Engineer: One arginine on this quorum-sensing-regulated virulence factor meets both chains of our antibody Fv.

The target sequence is: MLRPTALTLCLLLPATALAASLKDYELTRMLEKVAKESSIGTPRAINEDILDQGYTVEGNELINHLSVRTSHAQQMRAHPDAVRNQLLGSVCSNRGFRQLLAQGAVLRYQFSEYQSNRPVTTERYRAADCNL

The starting Fv is: VH: QVQLVQSGAEVKKPGSSVKVSCKASGYSFSWSFIHWVRQAPGQGLEWMGEILVLLDTTDYNQRFKGRVTITADESTSTAYMELSSLRSEDTAVYYCARPLGYLDEAMHIWGQGTLVTVSS VL: DIVMTQTPLSLSVTPGQPASISCRSSQSIVDLFGGYFFHWYLQKPGQSPQLLIYEGSTRASGVPDRFSGSGSGTDFTLKISRVEAEDVGVYYCMQSTLSGLTFGQGTKLEIK

The two are predicted to dock like this:
């Protein structure tokens, strides 16, 4: 009965691959919903230096696009480790972000200079960054 | 329009349990946090706990230490809060509340409240 | 727990006059990028609480622009530029950090 053995192996391999693909697909769909919801009301000032431009999704990455005033952008470029460490606290304290990270999402913060859109810094966070 | 509609008032004896329901209408029940908040007569607001419905993950205020259980039924879009070992000081109005979006941390939408009276 | 302390606990205001309510947290609840784990609610007589201001200074939908929120570090303020009769009720601040959600004890606003 060659077909039962070959069929079982094929079903196991495709089923395992399909299960991994479906998990990734479901996470991406969840991220797209979160991005759409969290972009409502943007652009929105976070503070006097930073403007929230909303969220997008690339694969398993949820991306917050932020615009920064020129003088603040210079400070951020000069101290990238300080920016990363301060954002880490905020990311790991947000209930929604922690759950997304635990599901395998990557949170990306993409800072660009206001009006010019020149890159300032990009920070990525994974579950391990919040000890999840 | 997202609305939260709670079950009716209850009168309970000390030592018993109460289970309050919170039915969501609109959409996105599975992808929302649902919070429970209570208010004793003439008192302020007290957070009891939350559930993220999609993942069935809960977080509780330690003051209630094992007396509160929060659950959800996705098929009926209904969250539940069960408080056990009731005491007279558990007499309060119990609210469910939720944020508008997944990443919002404030409680944008509130149920109408459920009065629970605990008396001998 | 993070303790939220409101002052005053009671406020009586002549219509058309400004009002100010303070809330102090026992620990910092503001992140570096101006994200505030800090919110204001109003509970009108006989009603459920309603969100007024979230994330420190953002007005909820339908909230008049005479309401404003501000703060730094551990000190936060709700201002009403011109109090109206419909503003009567109890005002609560709330923090939303991972240490658990806690409310201030409330400020009752009355019309004088």
């Amino acid at each position: 009965m060659l077909r039962p053995t070959a069929l079982t192996l094929c079903l196991l391999l495709p089923a395992t691959a399909l299960a991994a693909s479906l998990k990734d697909y479901e996470l991406t769909r969840m991220l797209e919903k979160v991005a759409k919801e969290s972009s409502i009301g943007t652009p929105r000032a976070i503070n006097e230096d930073i403007l929230d431009q909303g969220y997008t999704v690339e694969g398993n990455e949820l991306i917050n696009h932020l615009s920064v005033r020129t003088s603040h952008a210079q400070q951020m470029r000069a101290h990238p480790d300080a920016v990363r460490n301060q954002l880490l606290g905020s990311v790991c304290s947000n209930r929604g972000f922690r759950q997304l990270l635990a599901q395998g999402a990557v949170l990306r913060y993409q800072f660009s200079e206001y009006q010019s859109n020149r890159p300032v810094t990009t920070e990525r966070y994974r579950a391990a960054d919040c000890n999840l | 329009q997202v609305q939260l509609v709670q079950s009716g008032a209850e009168v309970k004896k000390p030592g018993s349990s109460v289970k309050v329901s919170c039915k969501a209408s609109g959409y996105s029940f599975s992808w929302s946090f649902i919070h429970w908040v209570r208010q004793a007569p003439g008192q302020g607001l007290e957070w009891m706990g939350e559930i993220l419905v999609l993942l069935d993950t809960t977080d509780y205020n330690q003051r209630f230490k094992g007396r509160v259980t929060i659950t959800a039924d996705e098929s009926t879009s209904t969250a539940y809060m069960e408080l056990s070992s009731l005491r007279s000081e558990d007499t309060a109005v119990y609210y469910c509340a939720r944020p508008l979006g997944y990443l919002d941390e404030a409680m944008h939408i509130w149920g109408q409240g459920t009065l629970v009276t605990v008396s001998s | 727990d993070i303790v939220m302390t409101q002052t005053p606990l009671s406020l009586s205001v002549t219509p058309g006059q400004p009002a100010s309510i303070s809330c102090r947290s026992s620990q910092s609840i503001v992140d570096l990028f101006g994200g505030y784990f800090f919110h204001w609610y109003l509970q009108k007589p006989g009603q459920s609480p309603q969100l007024l201001i979230y994330e420190g200074s953002t007005r909820a939908s339908g909230v008049p622009d005479r309401f404003s929120g501000s703060g730094s570090g551990t000190d936060f303020t709700l201002k009403i530029s011109r109090v109206e009769a419909e503003d009567v009720g109890v005002y609560y601040c709330m923090q939303s950090t991972l240490s658990g959600l806690t409310f201030g004890q409330g400020t009752k606003l009355e019309i004088k």

How is that arginine held?

Analyst: Target Arg95 forms a salt bridge with H:Glu50, lies against H:Phe33 and hydrogen-bonds to the CDR-L3 backbone. H: and L: mark the antibody's heavy and light chains, unprefixed residues are the target's, and numbering is sequential along each chain. All structures and binding changes here are computed predictions, not measurements.

Engineer: What does H:Trp31Asp do in CDR-H1?

Analyst: That design is inferior to the start by the score. The tryptophan rests on Met30 and Lys33, whereas the aspartate sits against the similarly charged Glu37. H:Tyr102 also loses its backbone hydrogen bond to Glu37. Repulsion and lost packing probably both contribute.

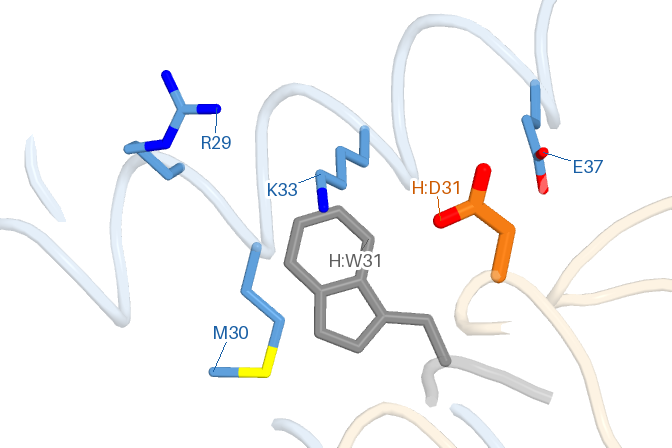
H:Trp31Asp is shown near Met30, Lys33 and Glu37, with the old side chain gray, the new one orange and target residues blue. Each close-up shows one of several predicted models, with close polar atoms joined by dashes; some don't hold up in repeat predictions, and the text doesn't count them.

Engineer: And L:Gly34Asn in CDR-L1?

Analyst: It scores about level with the start. The glycine only grazes Ile46, and the asparagine finds no lasting partner for its amide.

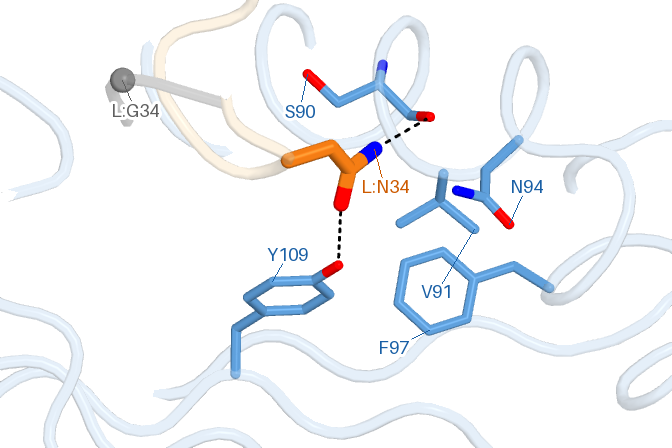
L:Gly34Asn appears with Ser90, Asn94 and Phe97, the old binder overlaid on the new pose.

Engineer: What about L:Phe37Ser in the same loop?

Analyst: The score hardly moves. The ring merely brushes Ser90 and Ser93, so there seems little to lose. Serine makes no steady contact, though L:Leu32 gains a backbone hydrogen bond to Ser90.

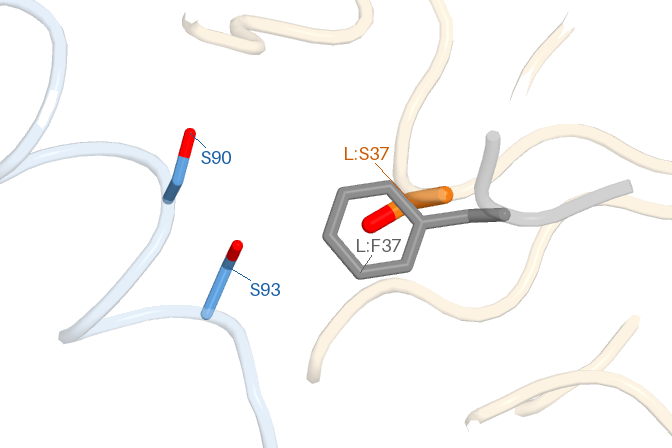
L:Phe37Ser is drawn beside Ser90 and Ser93.

Engineer: How does H:Trp31Glu fare?

Analyst: By the score it is inferior, so the start remains the incumbent. Glutamate reaches Lys33 for a salt bridge, but gives up Met30 and still lies near Glu37. Both acids fall short here, which suggests that negative charge suits this spot poorly even with a lysine to pair with.

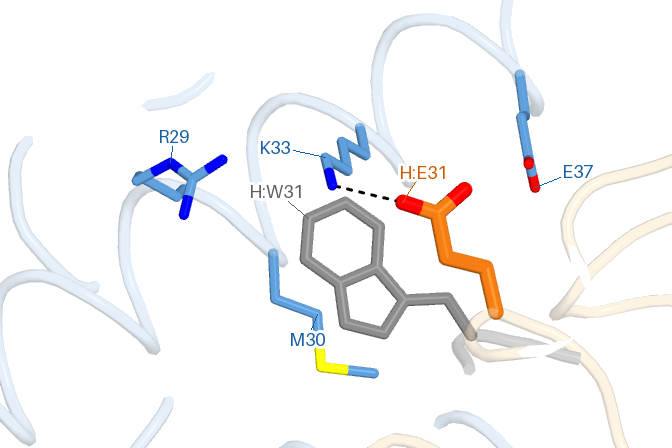
H:Trp31Glu is shown with Met30, Lys33 and Glu37.

Engineer: What happens with H:Leu103Trp in CDR-H3?

Analyst: This swap is far inferior by the score. Leucine nestles among Val34, Tyr55, Gly96 and Phe97, a largely hydrophobic pocket. The indole may be too big for it, but the variant has no reliable predicted pose, so its contacts are unknown.

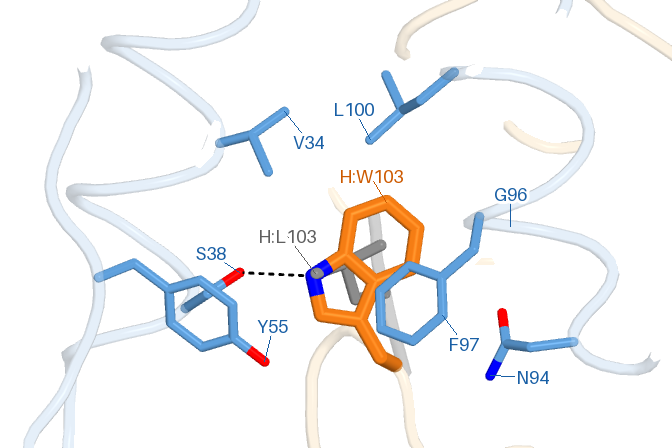
H:Leu103Trp appears with Val34, Tyr55, Gly96 and Phe97.

Engineer: And H:Trp31Leu together with H:Leu100Lys?

Analyst: The pair is superior by the score and becomes the incumbent. H:Leu31 keeps the packing on Lys33 without bringing a charge near Glu37. In CDR-H3, neither H:Leu100 nor H:Lys100 steadily touches the target. Elsewhere, H:Glu105 gains a hydrogen bond to the Arg95 backbone, and L:Phe37 settles against Ser90 and Asn94. Since the swaps come together, neither can take the credit alone.

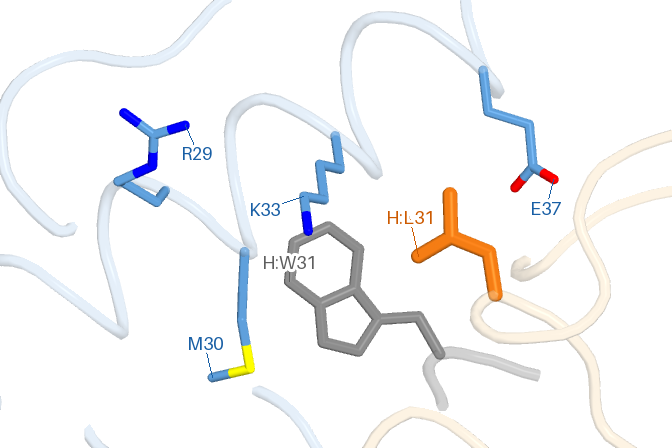
H:Trp31Leu is drawn near Met30, Lys33 and Glu37.

Engineer: What do L:Asp31Glu and L:Phe33Ile do on that background?

Analyst: They leave the score about the same and are not kept. L:Asp31 has a backbone hydrogen bond to Gln86, while the glutamate just skims Ser90. The isoleucine keeps the ring's contact with Ile46 and trades Ile50 for Leu87, and L:Val30 picks up Gly89. One set of hydrophobic contacts may be standing in for another.

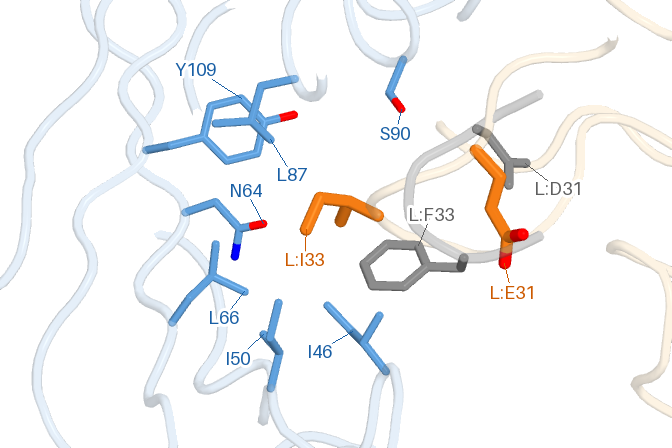
L:Asp31Glu and L:Phe33Ile appear with Ile46, Ile50, Leu87 and Ser90, the old binder overlaid on the new pose.

Engineer: How about L:Leu98Phe in CDR-L3?

Analyst: That design is superior by the score, and the swap carries forward. The leucine has only glancing contact with Ser93 and Arg95. Phenylalanine lies against Ser93 and Arg98, and its backbone hydrogen-bonds to that of Ser93. This closer fit plausibly outweighs the loss of the bond from H:Glu105 to the Arg95 backbone.

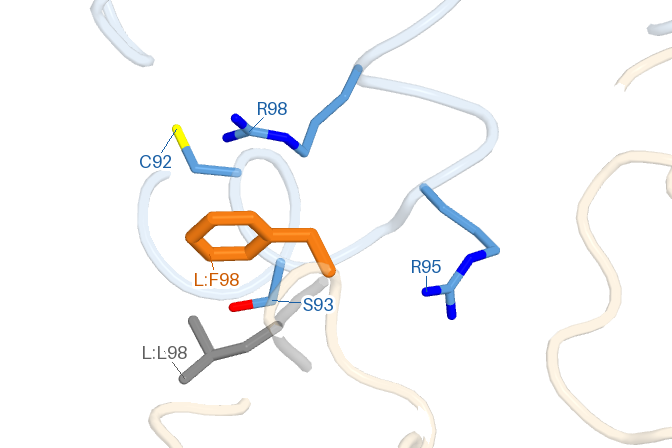
L:Leu98Phe is shown beside Ser93, Arg95 and Arg98.

Engineer: And L:Phe98His at that position?

Analyst: It is roughly a tie, so phenylalanine stays. Histidine reproduces the backbone bond and the packing on Ser93 and Arg98. A flat ring appears to matter more here than strong hydrophobicity.

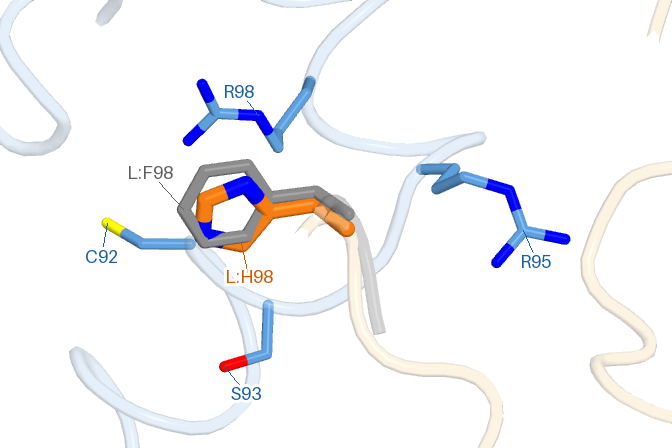
L:Phe98His is drawn with Ser93, Arg95 and Arg98.

Engineer: What comes of L:Gly35Lys in CDR-L1?

Analyst: By the score it is far superior, making it the new incumbent. Glycine has no steady contact, while lysine leans on Ile46, presumably through its long hydrocarbon stem, since no salt bridge appears. H:Leu103 gains a backbone hydrogen bond to Asn94, H:Glu105 regains the Arg95 backbone, and L:Val30 meets Ser90. In exchange, L:Leu32 leaves Gln86 and Leu87, and H:Leu31 loses a contact with Met30. Changes on both chains suggest that the Fv seats itself a little differently.

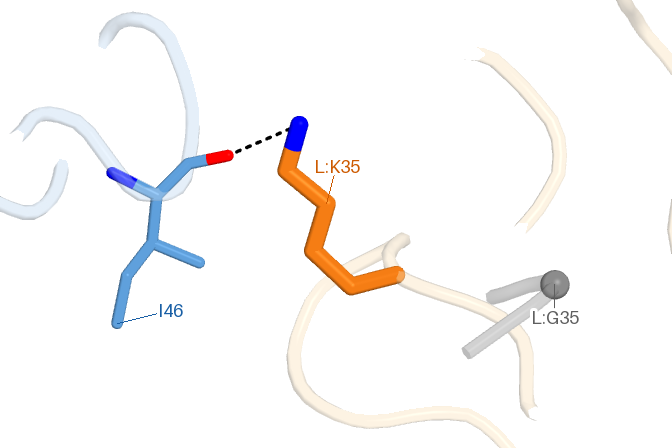
L:Gly35Lys appears beside Ile46, the old binder overlaid on the new pose.

Engineer: What about L:Leu32Asn nearby?

Analyst: It scores on a par with the incumbent and is not adopted. Asparagine rests on Ser90 as leucine does, so this small polar target residue apparently needs no hydrophobic partner.

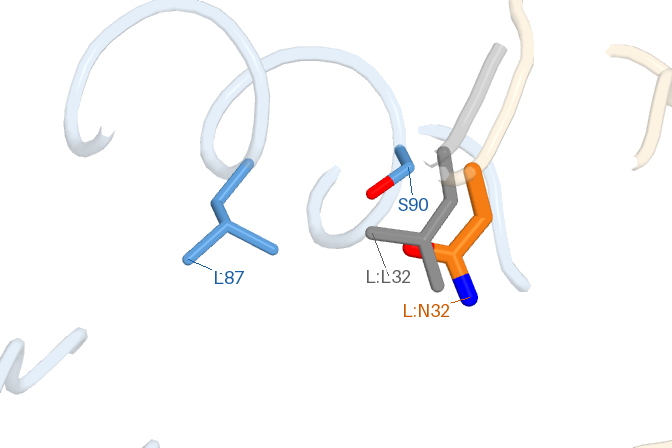
L:Leu32Asn is shown with Leu87 and Ser90.

Engineer: How do H:His35Trp and H:Leu55Arg do together?

Analyst: The combination is inferior by the score. In CDR-H1, the tryptophan just reaches Arg95, where histidine has no steady contact. In CDR-H2, the arginine keeps leucine's contact with Gln103 but loses the hydrophobic one with Met30. Gln99 also loses its packing with H:Phe33 and its hydrogen bond with H:Thr57. New CDR-L3 contacts seem not to compensate, and the blame cannot be assigned to either swap.

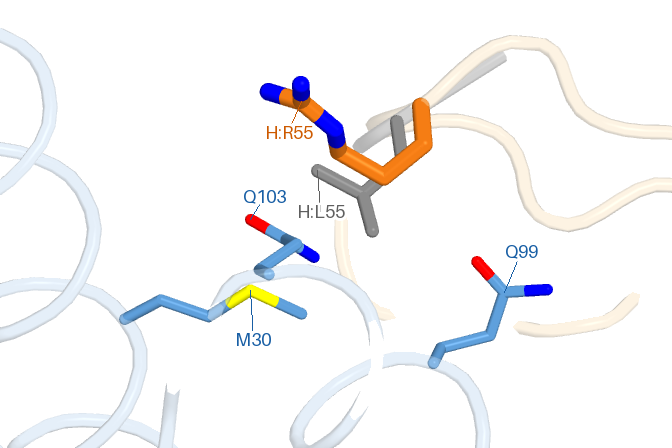
H:Leu55Arg is drawn near Met30, Gln99 and Gln103.

Engineer: And L:Ser96Arg in CDR-L3?

Analyst: Against the incumbent, it is far inferior by the score. The small serine lightly touches Ser93, whereas the arginine presses against Arg95, putting two positive charges together. That repulsion is the likely cause. H:Phe33 also comes away from Gln99, and L:Val30 from Gly89 and Ser90, despite some new packing elsewhere.

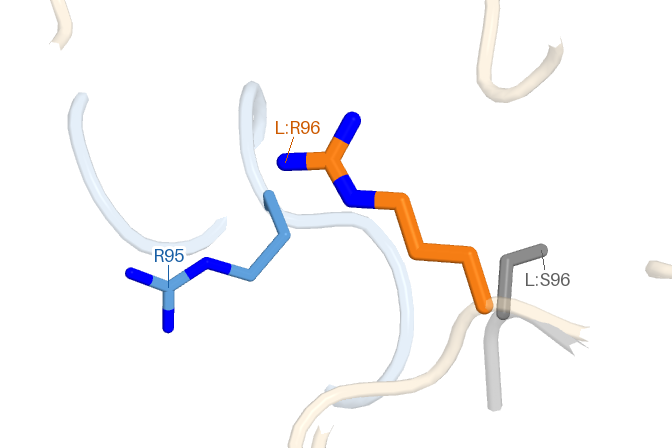
L:Ser96Arg is shown beside Arg95.

Engineer: What does L:Leu32Ser do?

Analyst: The score is essentially unchanged, and the incumbent stands. Leucine's packing on Ser90 gives way to faint contacts with Ile46, Leu87 and Ser90. As with asparagine, this suggests that the side chain contributes little here.

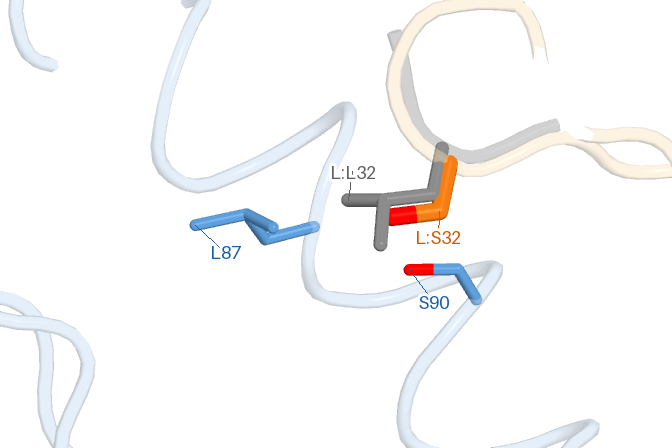
L:Leu32Ser appears with Leu87 and Ser90.

Engineer: Which design ranks highest overall?

Analyst: The one carrying H:Trp31Leu, H:Leu100Lys, L:Leu98Phe and L:Gly35Lys. It is far superior to the start by the score, and its interface is confidently predicted.

Its sequence is: VH: QVQLVQSGAEVKKPGSSVKVSCKASGYSFSLSFIHWVRQAPGQGLEWMGEILVLLDTTDYNQRFKGRVTITADESTSTAYMELSSLRSEDTAVYYCARPKGYLDEAMHIWGQGTLVTVSS VL: DIVMTQTPLSLSVTPGQPASISCRSSQSIVDLFGKYFFHWYLQKPGQSPQLLIYEGSTRASGVPDRFSGSGSGTDFTLKISRVEAEDVGVYYCMQSTFSGLTFGQGTKLEIK

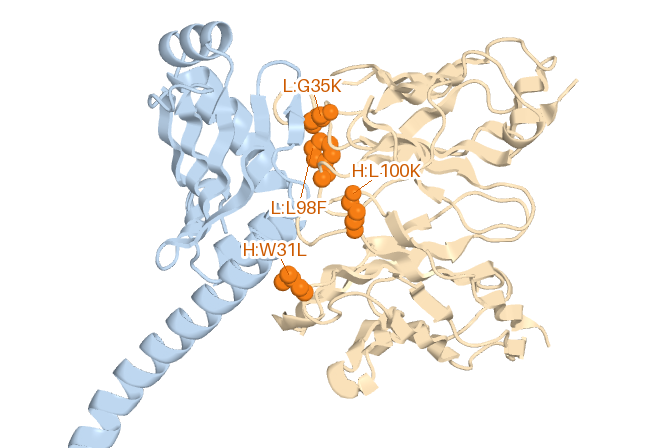
The whole final complex shows the target in pale blue and the binder in pale orange, with side chains that differ from the start as orange spheres.

Engineer: So what does this target want from a binder?

Analyst: The predictions favor a hydrophobic center, with H:Leu103 among Val34, Tyr55 and Phe97, and H:Tyr102 against Met30 and Leu100. Around Arg95 they keep the ring of H:Phe33 and the acids H:Glu50 and H:Glu105. Of these binder positions, only H:103 is varied, so the others rest on modelled contacts alone.

Around that center, they favor an uncharged, hydrophobic residue at H:31, lysine at L:35 against Ile46, and a ring at L:98, although that ring's contacts do not persist in the final model. Hydrophobic side chains also appear to suit L:33 and H:55, while L:32 tolerates polar ones. They disfavor acids at H:31 near Glu37, arginine at L:96 beside Arg95, tryptophan at H:103, and the pairing of H:His35Trp with H:Leu55Arg.